A minibinder against a MoaD/ThiS family protein

The starting design is an 88-residue minibinder that lays its first strand along the C-terminal tail of its target, a MoaD/ThiS family protein from Methanotrichaceae. All structures and outcomes here come from prediction, and none has been measured.

Target: MRALKIRIRADGLVTERTVDLDRDLTYDQLFMLLNINPETVVALLEGHPVPADDLVEAKDLEIVRVVSSG

Starting design: SNIVDVEAVRTPDGTVYIAGIDEDLEIPLWKIRDGRVSEAVYDINEENGIDPDLVELRVLDLKEDSVTVEITDRETGERYTLTVPFER

Modelled complex:
Amino acid sequence: MRALKIRIRADGLVTERTVDLDRDLTYDQLFMLLNINPETVVALLEGHPVPADDLVEAKDLEIVRVVSSG
Amino acid sequence: SNIVDVEAVRTPDGTVYIAGIDEDLEIPLWKIRDGRVSEAVYDINEENGIDPDLVELRVLDLKEDSVTVEITDRETGERYTLTVPFER
């Protein structure tokens, strides 16, 4: 079991959460665990976006809200 | 570098465009399509003579062909905007 620190950036707000993981998850699976629609966010690892099907191996990350373009 | 501001937009074809501002006031630009990430960086200081020690930047708008940033002078509070095209 390992702690993952998450910063969620949406609508000009930043919130922090800590999640304990007992197995390897992809970013998609992590979003689902957090009750976040994976199509509405992107993860940044040390300031760089990561593909949603990559495994979460970091100790901290940032989640950013994706806005629909008109 | 640390990202001090960031915005992400999904277009109707499913592509995600991401624009950020880092601590050195560079503007990294990313595009995610079909699970692949591509990256470019626009050096706002060199192109526009902006001193990172004197200003704050904020992403105002992100479109598939450009990003608009707000520039605030730290001493005076004066604000103006700059639109950076992706041109690739």

On that strand, binder A8 and R10 pair their backbones with target V67, and R10 also pairs with target S69 and hydrogen-bonds to the backbone of target E39. Binder V6 rests on target R9 and V64. From the next strands, binder I18 meets target V42 and P49, W30 covers target G47 and P49, and V37 reaches target P51. Each design is made from, and compared with, the best so far, called the incumbent.

The first design evaluates A8F with R10W, and it is predicted to bind far more loosely than the incumbent. Binder A8 originally sits against target V66, and the mutant cannot be placed reliably. Bulky rings may obstruct the backbone pairing, though either mutation could be responsible.

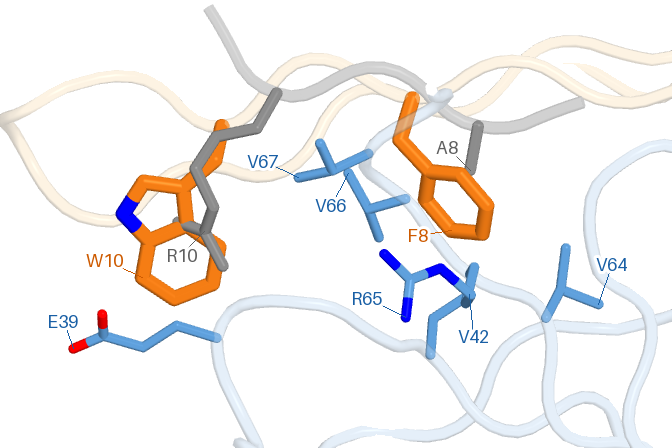
A8F and R10W near target E39, V66 and V67, with old side chains gray, new ones orange and target residues blue. In every panel, a dashed line is a polar contact in that particular model; the discussion ignores those that don't recur across predictions.

With S1R and I18V, the modelled complex stays about as strong, and the incumbent remains. Binder position 1, which only grazed target E46, now pairs backbones with it. The shorter V18 keeps target P49 but loses V42, so a gain and a loss may cancel.

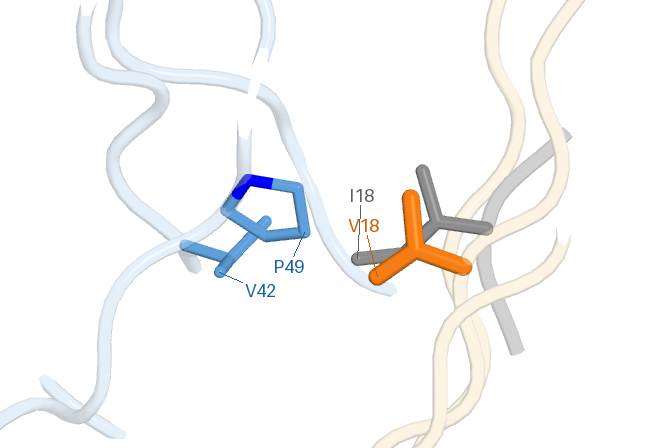
I18V beside target V42 and P49.

The S1Y, I3T, R10Y variant is expected to associate far less readily. Binder S1 and I3 are loop residues at the fringe of the interface, while R10 fastens the target's tail. That makes R10Y the natural suspect, but no dependable binding mode emerges to check this against.

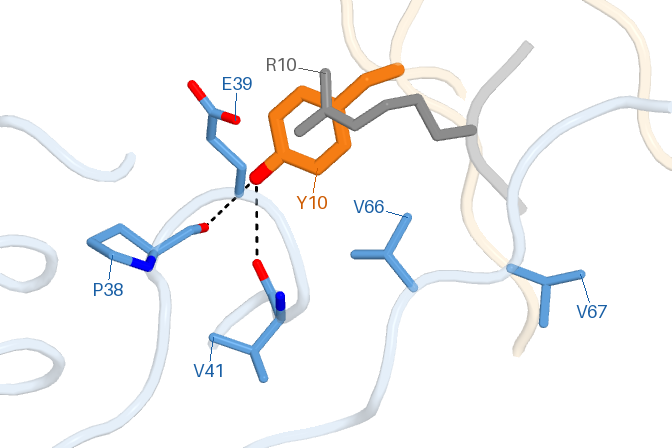
R10Y near target E39, V66 and V67.

The V9N, I18L, G35M form is predicted to grip far less tightly. It puts a polar group where binder V9 met target S69, reshapes the side chain over target V42 and P49, and replaces a flexible loop glycine near target P51. Its placement is uncertain, and the effects cannot be separated.

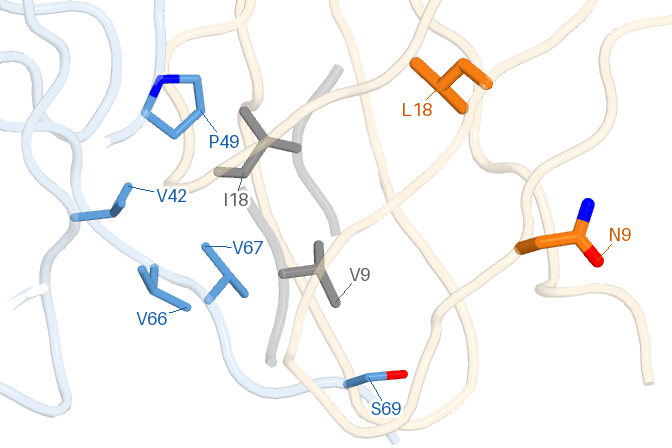
V9N and I18L laid onto the earlier pose, with target V42, P49 and S69.

For I3L, I18R and E39D, the computed result is a large loss in binding, with no clear docking arrangement. Binder I3 and E39 hardly reach the target, whereas I18 lies on the nonpolar target V42 and P49. A charged arginine probably suits that patch poorly.

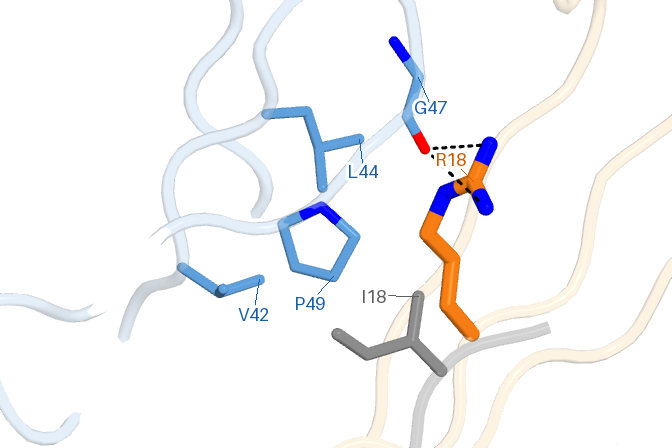
I18R among target V42, L44, G47 and P49.

Next come R10K, P12K and W30F, giving a binder predicted to be about as tight as the incumbent, which stays. Binder K10 preserves the backbone pairing and trades the hydrogen bond to target E39 for contact with V66, suggesting that a long, flexible cation is tolerated. Loop residue K12 reaches target G70, and F30 covers target H48 and P49 in place of G47 and P49.

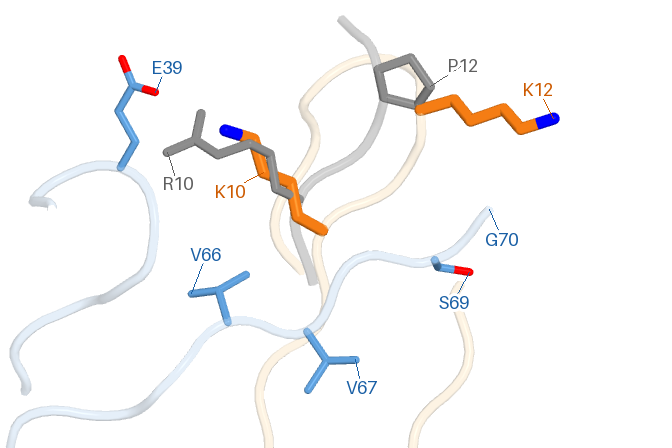
R10K and P12K with target E39, V66, V67, S69 and G70.

Owing to I32H alone, the modelled complex weakens and its geometry becomes uncertain. Binder I32, on the third strand, only skims target V42 and P49. Even the rim of this patch seems to prefer an aliphatic side chain to a polar ring.

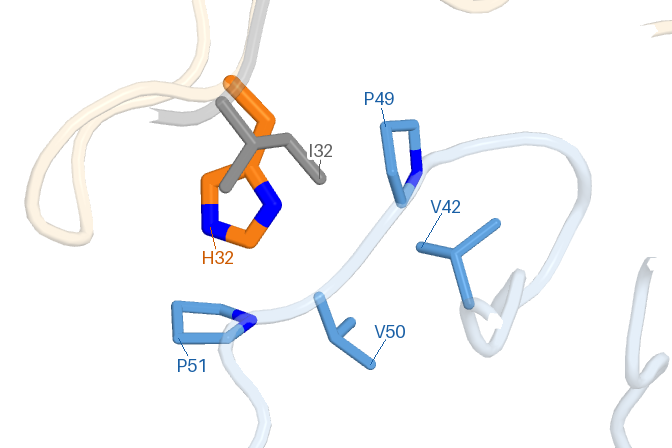
I32H near target V42, P49, V50 and P51.

The V9I, V55M variant is expected to associate more readily, and it becomes the incumbent. With an extra carbon, binder I9 touches target V67 as well as S69, and P12 now settles on target G70. Binder position 55, on the fifth strand, has no lasting target contact before or after. Better packing along the tail is plausible, although neither mutation is tested alone.

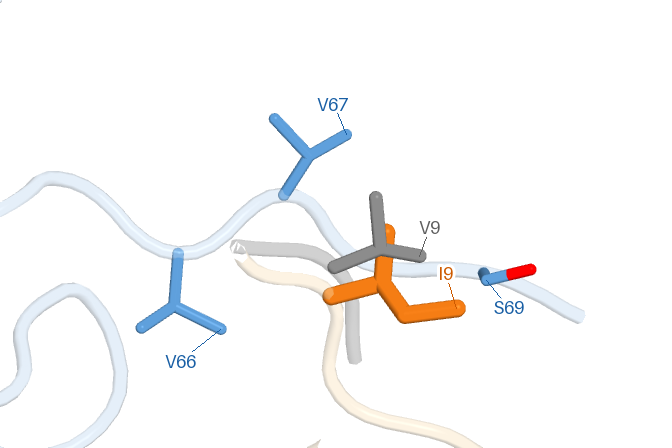
V9I beside target V66, V67 and S69.

The R10T, I32L, E39F form is predicted to hold the target far less tightly and finds no reliable position. Binder I32 and E39 are peripheral, while R10 both touches and hydrogen-bonds to target E39. Threonine probably lacks that reach, though position 32 has already proved sensitive too.

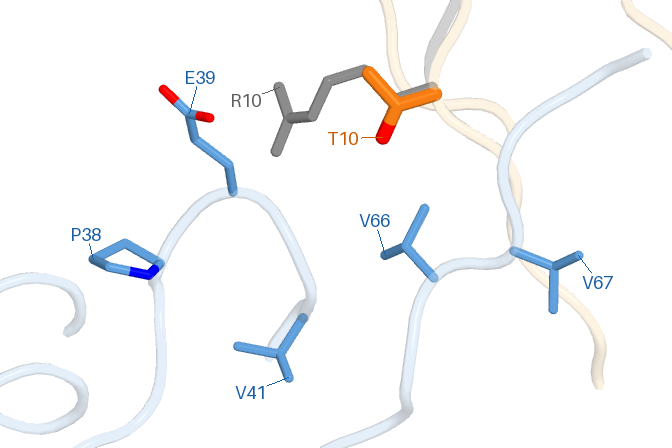
R10T near target E39, V66 and V67.

For I3F, W30F and L57K, the result is a gain in predicted binding, and all three are carried forward. Binder I3 touched target G47, and the larger F3 adds the hydrophobic L44. Binder F30 spans target G47, H48 and P49, where the incumbent's tryptophan covered only P49. Position 57, on the binder's fifth strand, stays out of the interface. Elsewhere, binder D5 gains a salt bridge to target R9, while V37 leaves target P51. The rings appear to fit this surface well, but the credit belongs to the set.

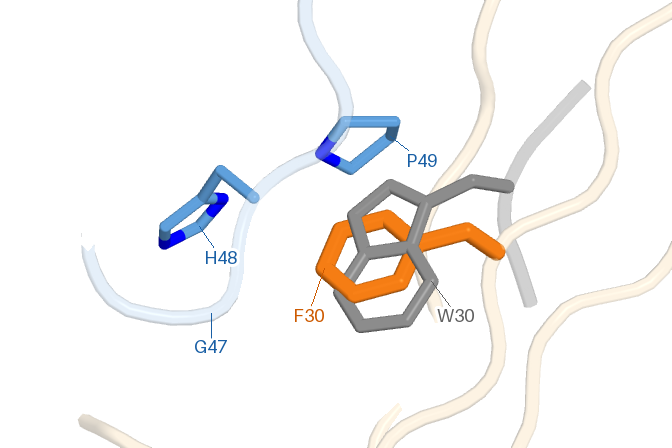
W30F against target G47, H48 and P49.

The design with S1K, A8Y and F30L is computed to be a far looser binder, without a trustworthy placement. Binder S1 contributed little contact, but leucine removes the flat ring lying over target G47 to P49. Tyrosine at binder position 8 may also crowd target V66, as phenylalanine may have done.

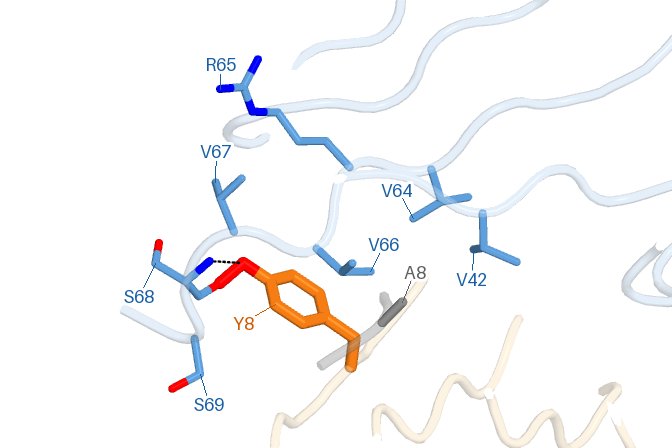
A8Y near target V42 and V64 through S69.

With D5Q and P12Y, the modelled complex weakens greatly. Neutral Q5 loses the salt bridge to target R9, and Y12 loses proline's contact with target G70. The binder shifts, with F3 leaving target L44 and G47 for E46. New backbone hydrogen bonds to target E46 and H48 apparently do not compensate.

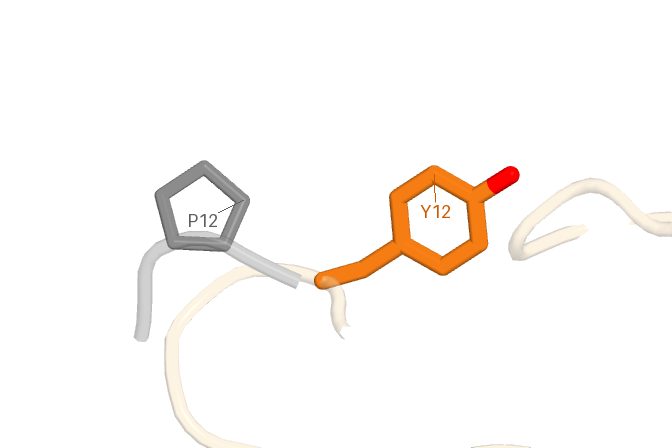
P12Y with the old binder laid onto the new pose and no target residue close enough to draw.

The N48L variant is expected to associate more readily, and it takes over as incumbent. Neither asparagine nor leucine at this binder loop position keeps in touch with the target. Binder N2 newly rests on target E46, but the contacts do not explain how the mutation helps.

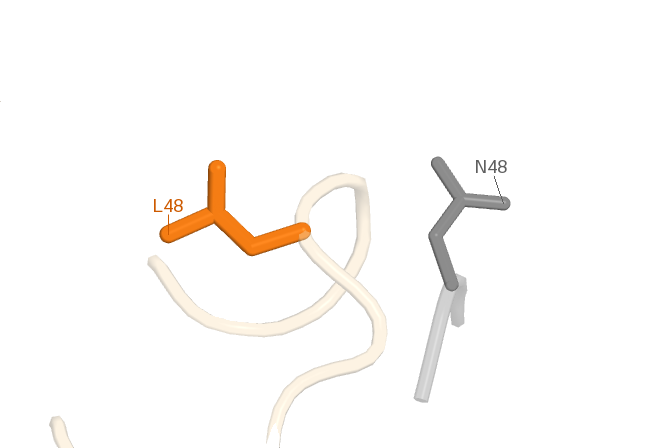
N48L with the old binder laid onto the new pose and no target residue within drawing range.

The D5E, P12H, E39Y form has a far weaker predicted grip. The binder loses its salt bridge to target R9, its contact with G70 and its faint touch on H48, and again slides so that F3 meets target E46. Keeping a negative charge at binder position 5 is not enough in this combination.

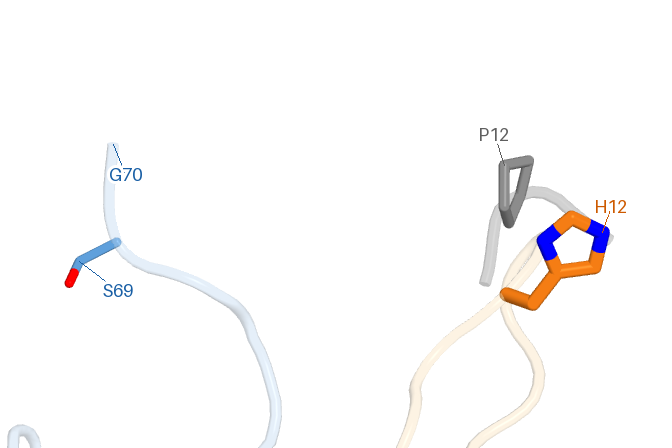
P12H near target S69 and G70.

For D5E with R10Y, computed binding shows a large loss. Binder Y10 retains the backbone pairing and lies along target V66 to S68, but gives up the hydrogen bond to target E39. Binder E5 scarcely meets target R9, perhaps because glutamate's extra carbon misplaces its charge. The lysine design lost the same hydrogen bond at no net cost, which points toward the salt bridge or the missing positive charge at position 10.

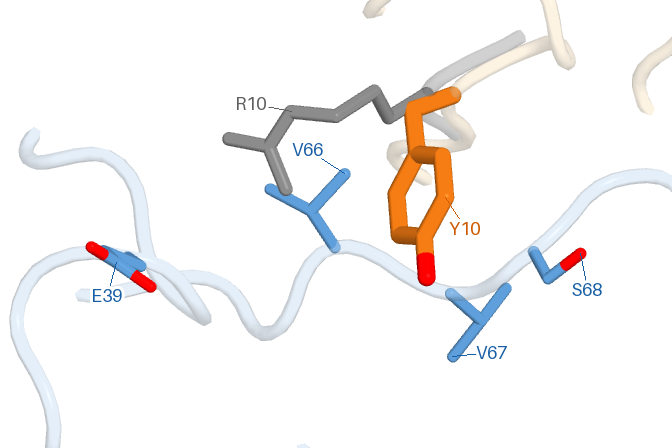
R10Y with target E39, V66, V67 and S68.

E39I is evaluated alone, and this binder is predicted to be about as tight as the incumbent, so the mutation is not kept. Binder E39, on the fourth strand, only brushes target H48, and isoleucine makes no regular contact. That touch seems dispensable.

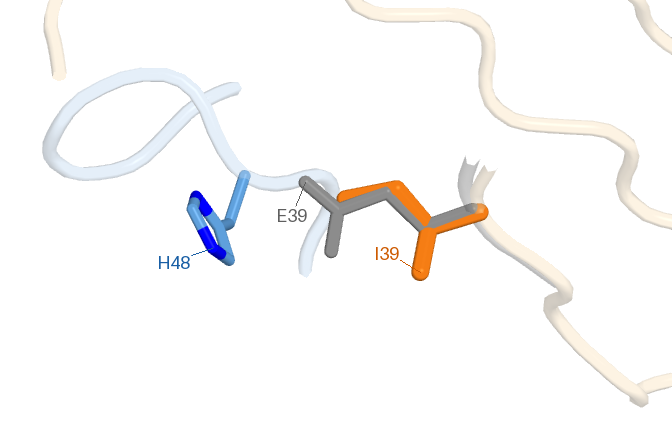
Binder E39I near target H48.

Owing to E7D, A8E and R10L, the modelled complex weakens sharply and has no well-defined arrangement. Binder E7 was only marginally on target V64. The likelier causes are a charge at position 8 beside the nonpolar target V66, and a leucine side chain that cannot hydrogen-bond to target E39.

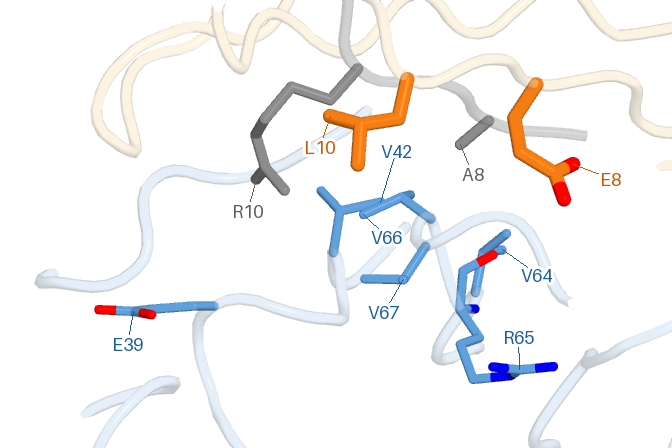
R10L and A8E near target E39, V42, V66 and V67.

The best design overall carries I3F, V9I, W30F, N48L, V55M and L57K. It is predicted to bind far better than the start, with a confidently modelled interface.

Final design: SNFVDVEAIRTPDGTVYIAGIDEDLEIPLFKIRDGRVSEAVYDINEELGIDPDLMEKRVLDLKEDSVTVEITDRETGERYTLTVPFER

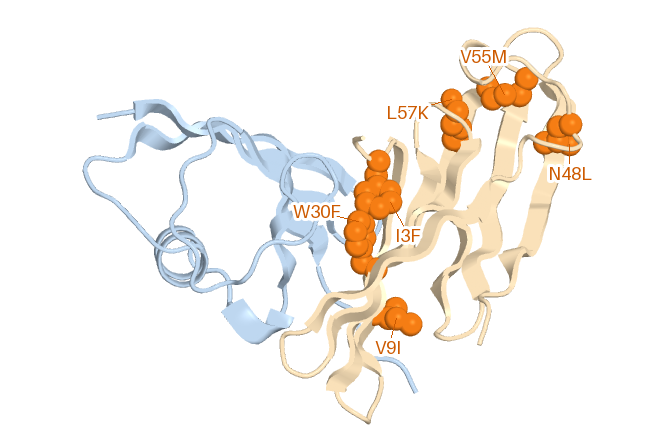
The final complex, with the target pale blue, the binder pale orange and side chains that differ from the start as orange spheres.

The predictions favor a binder whose first strand pairs with target V67 and S69. Along it they favor a small A8 against target V66, a branched hydrophobic residue at position 9, and arginine or perhaps lysine at 10, followed by P12 on target G70. Earlier in the strand, binder D5 supplies the salt bridge to target R9, and V6 lies against target R9 and L44.

Over the target surface from V42 to P49, they favor nonpolar cover, with phenylalanines at binder positions 3 and 30 and isoleucines at 18 and 32. Away from the interface, binder L48 helps for unclear reasons. They disfavor histidine at 32 and, judging only from combined mutations, bulk or charge at 8, aromatic or shorter neutral residues at 10, arginine at 18, and glutamine or glutamate in place of D5.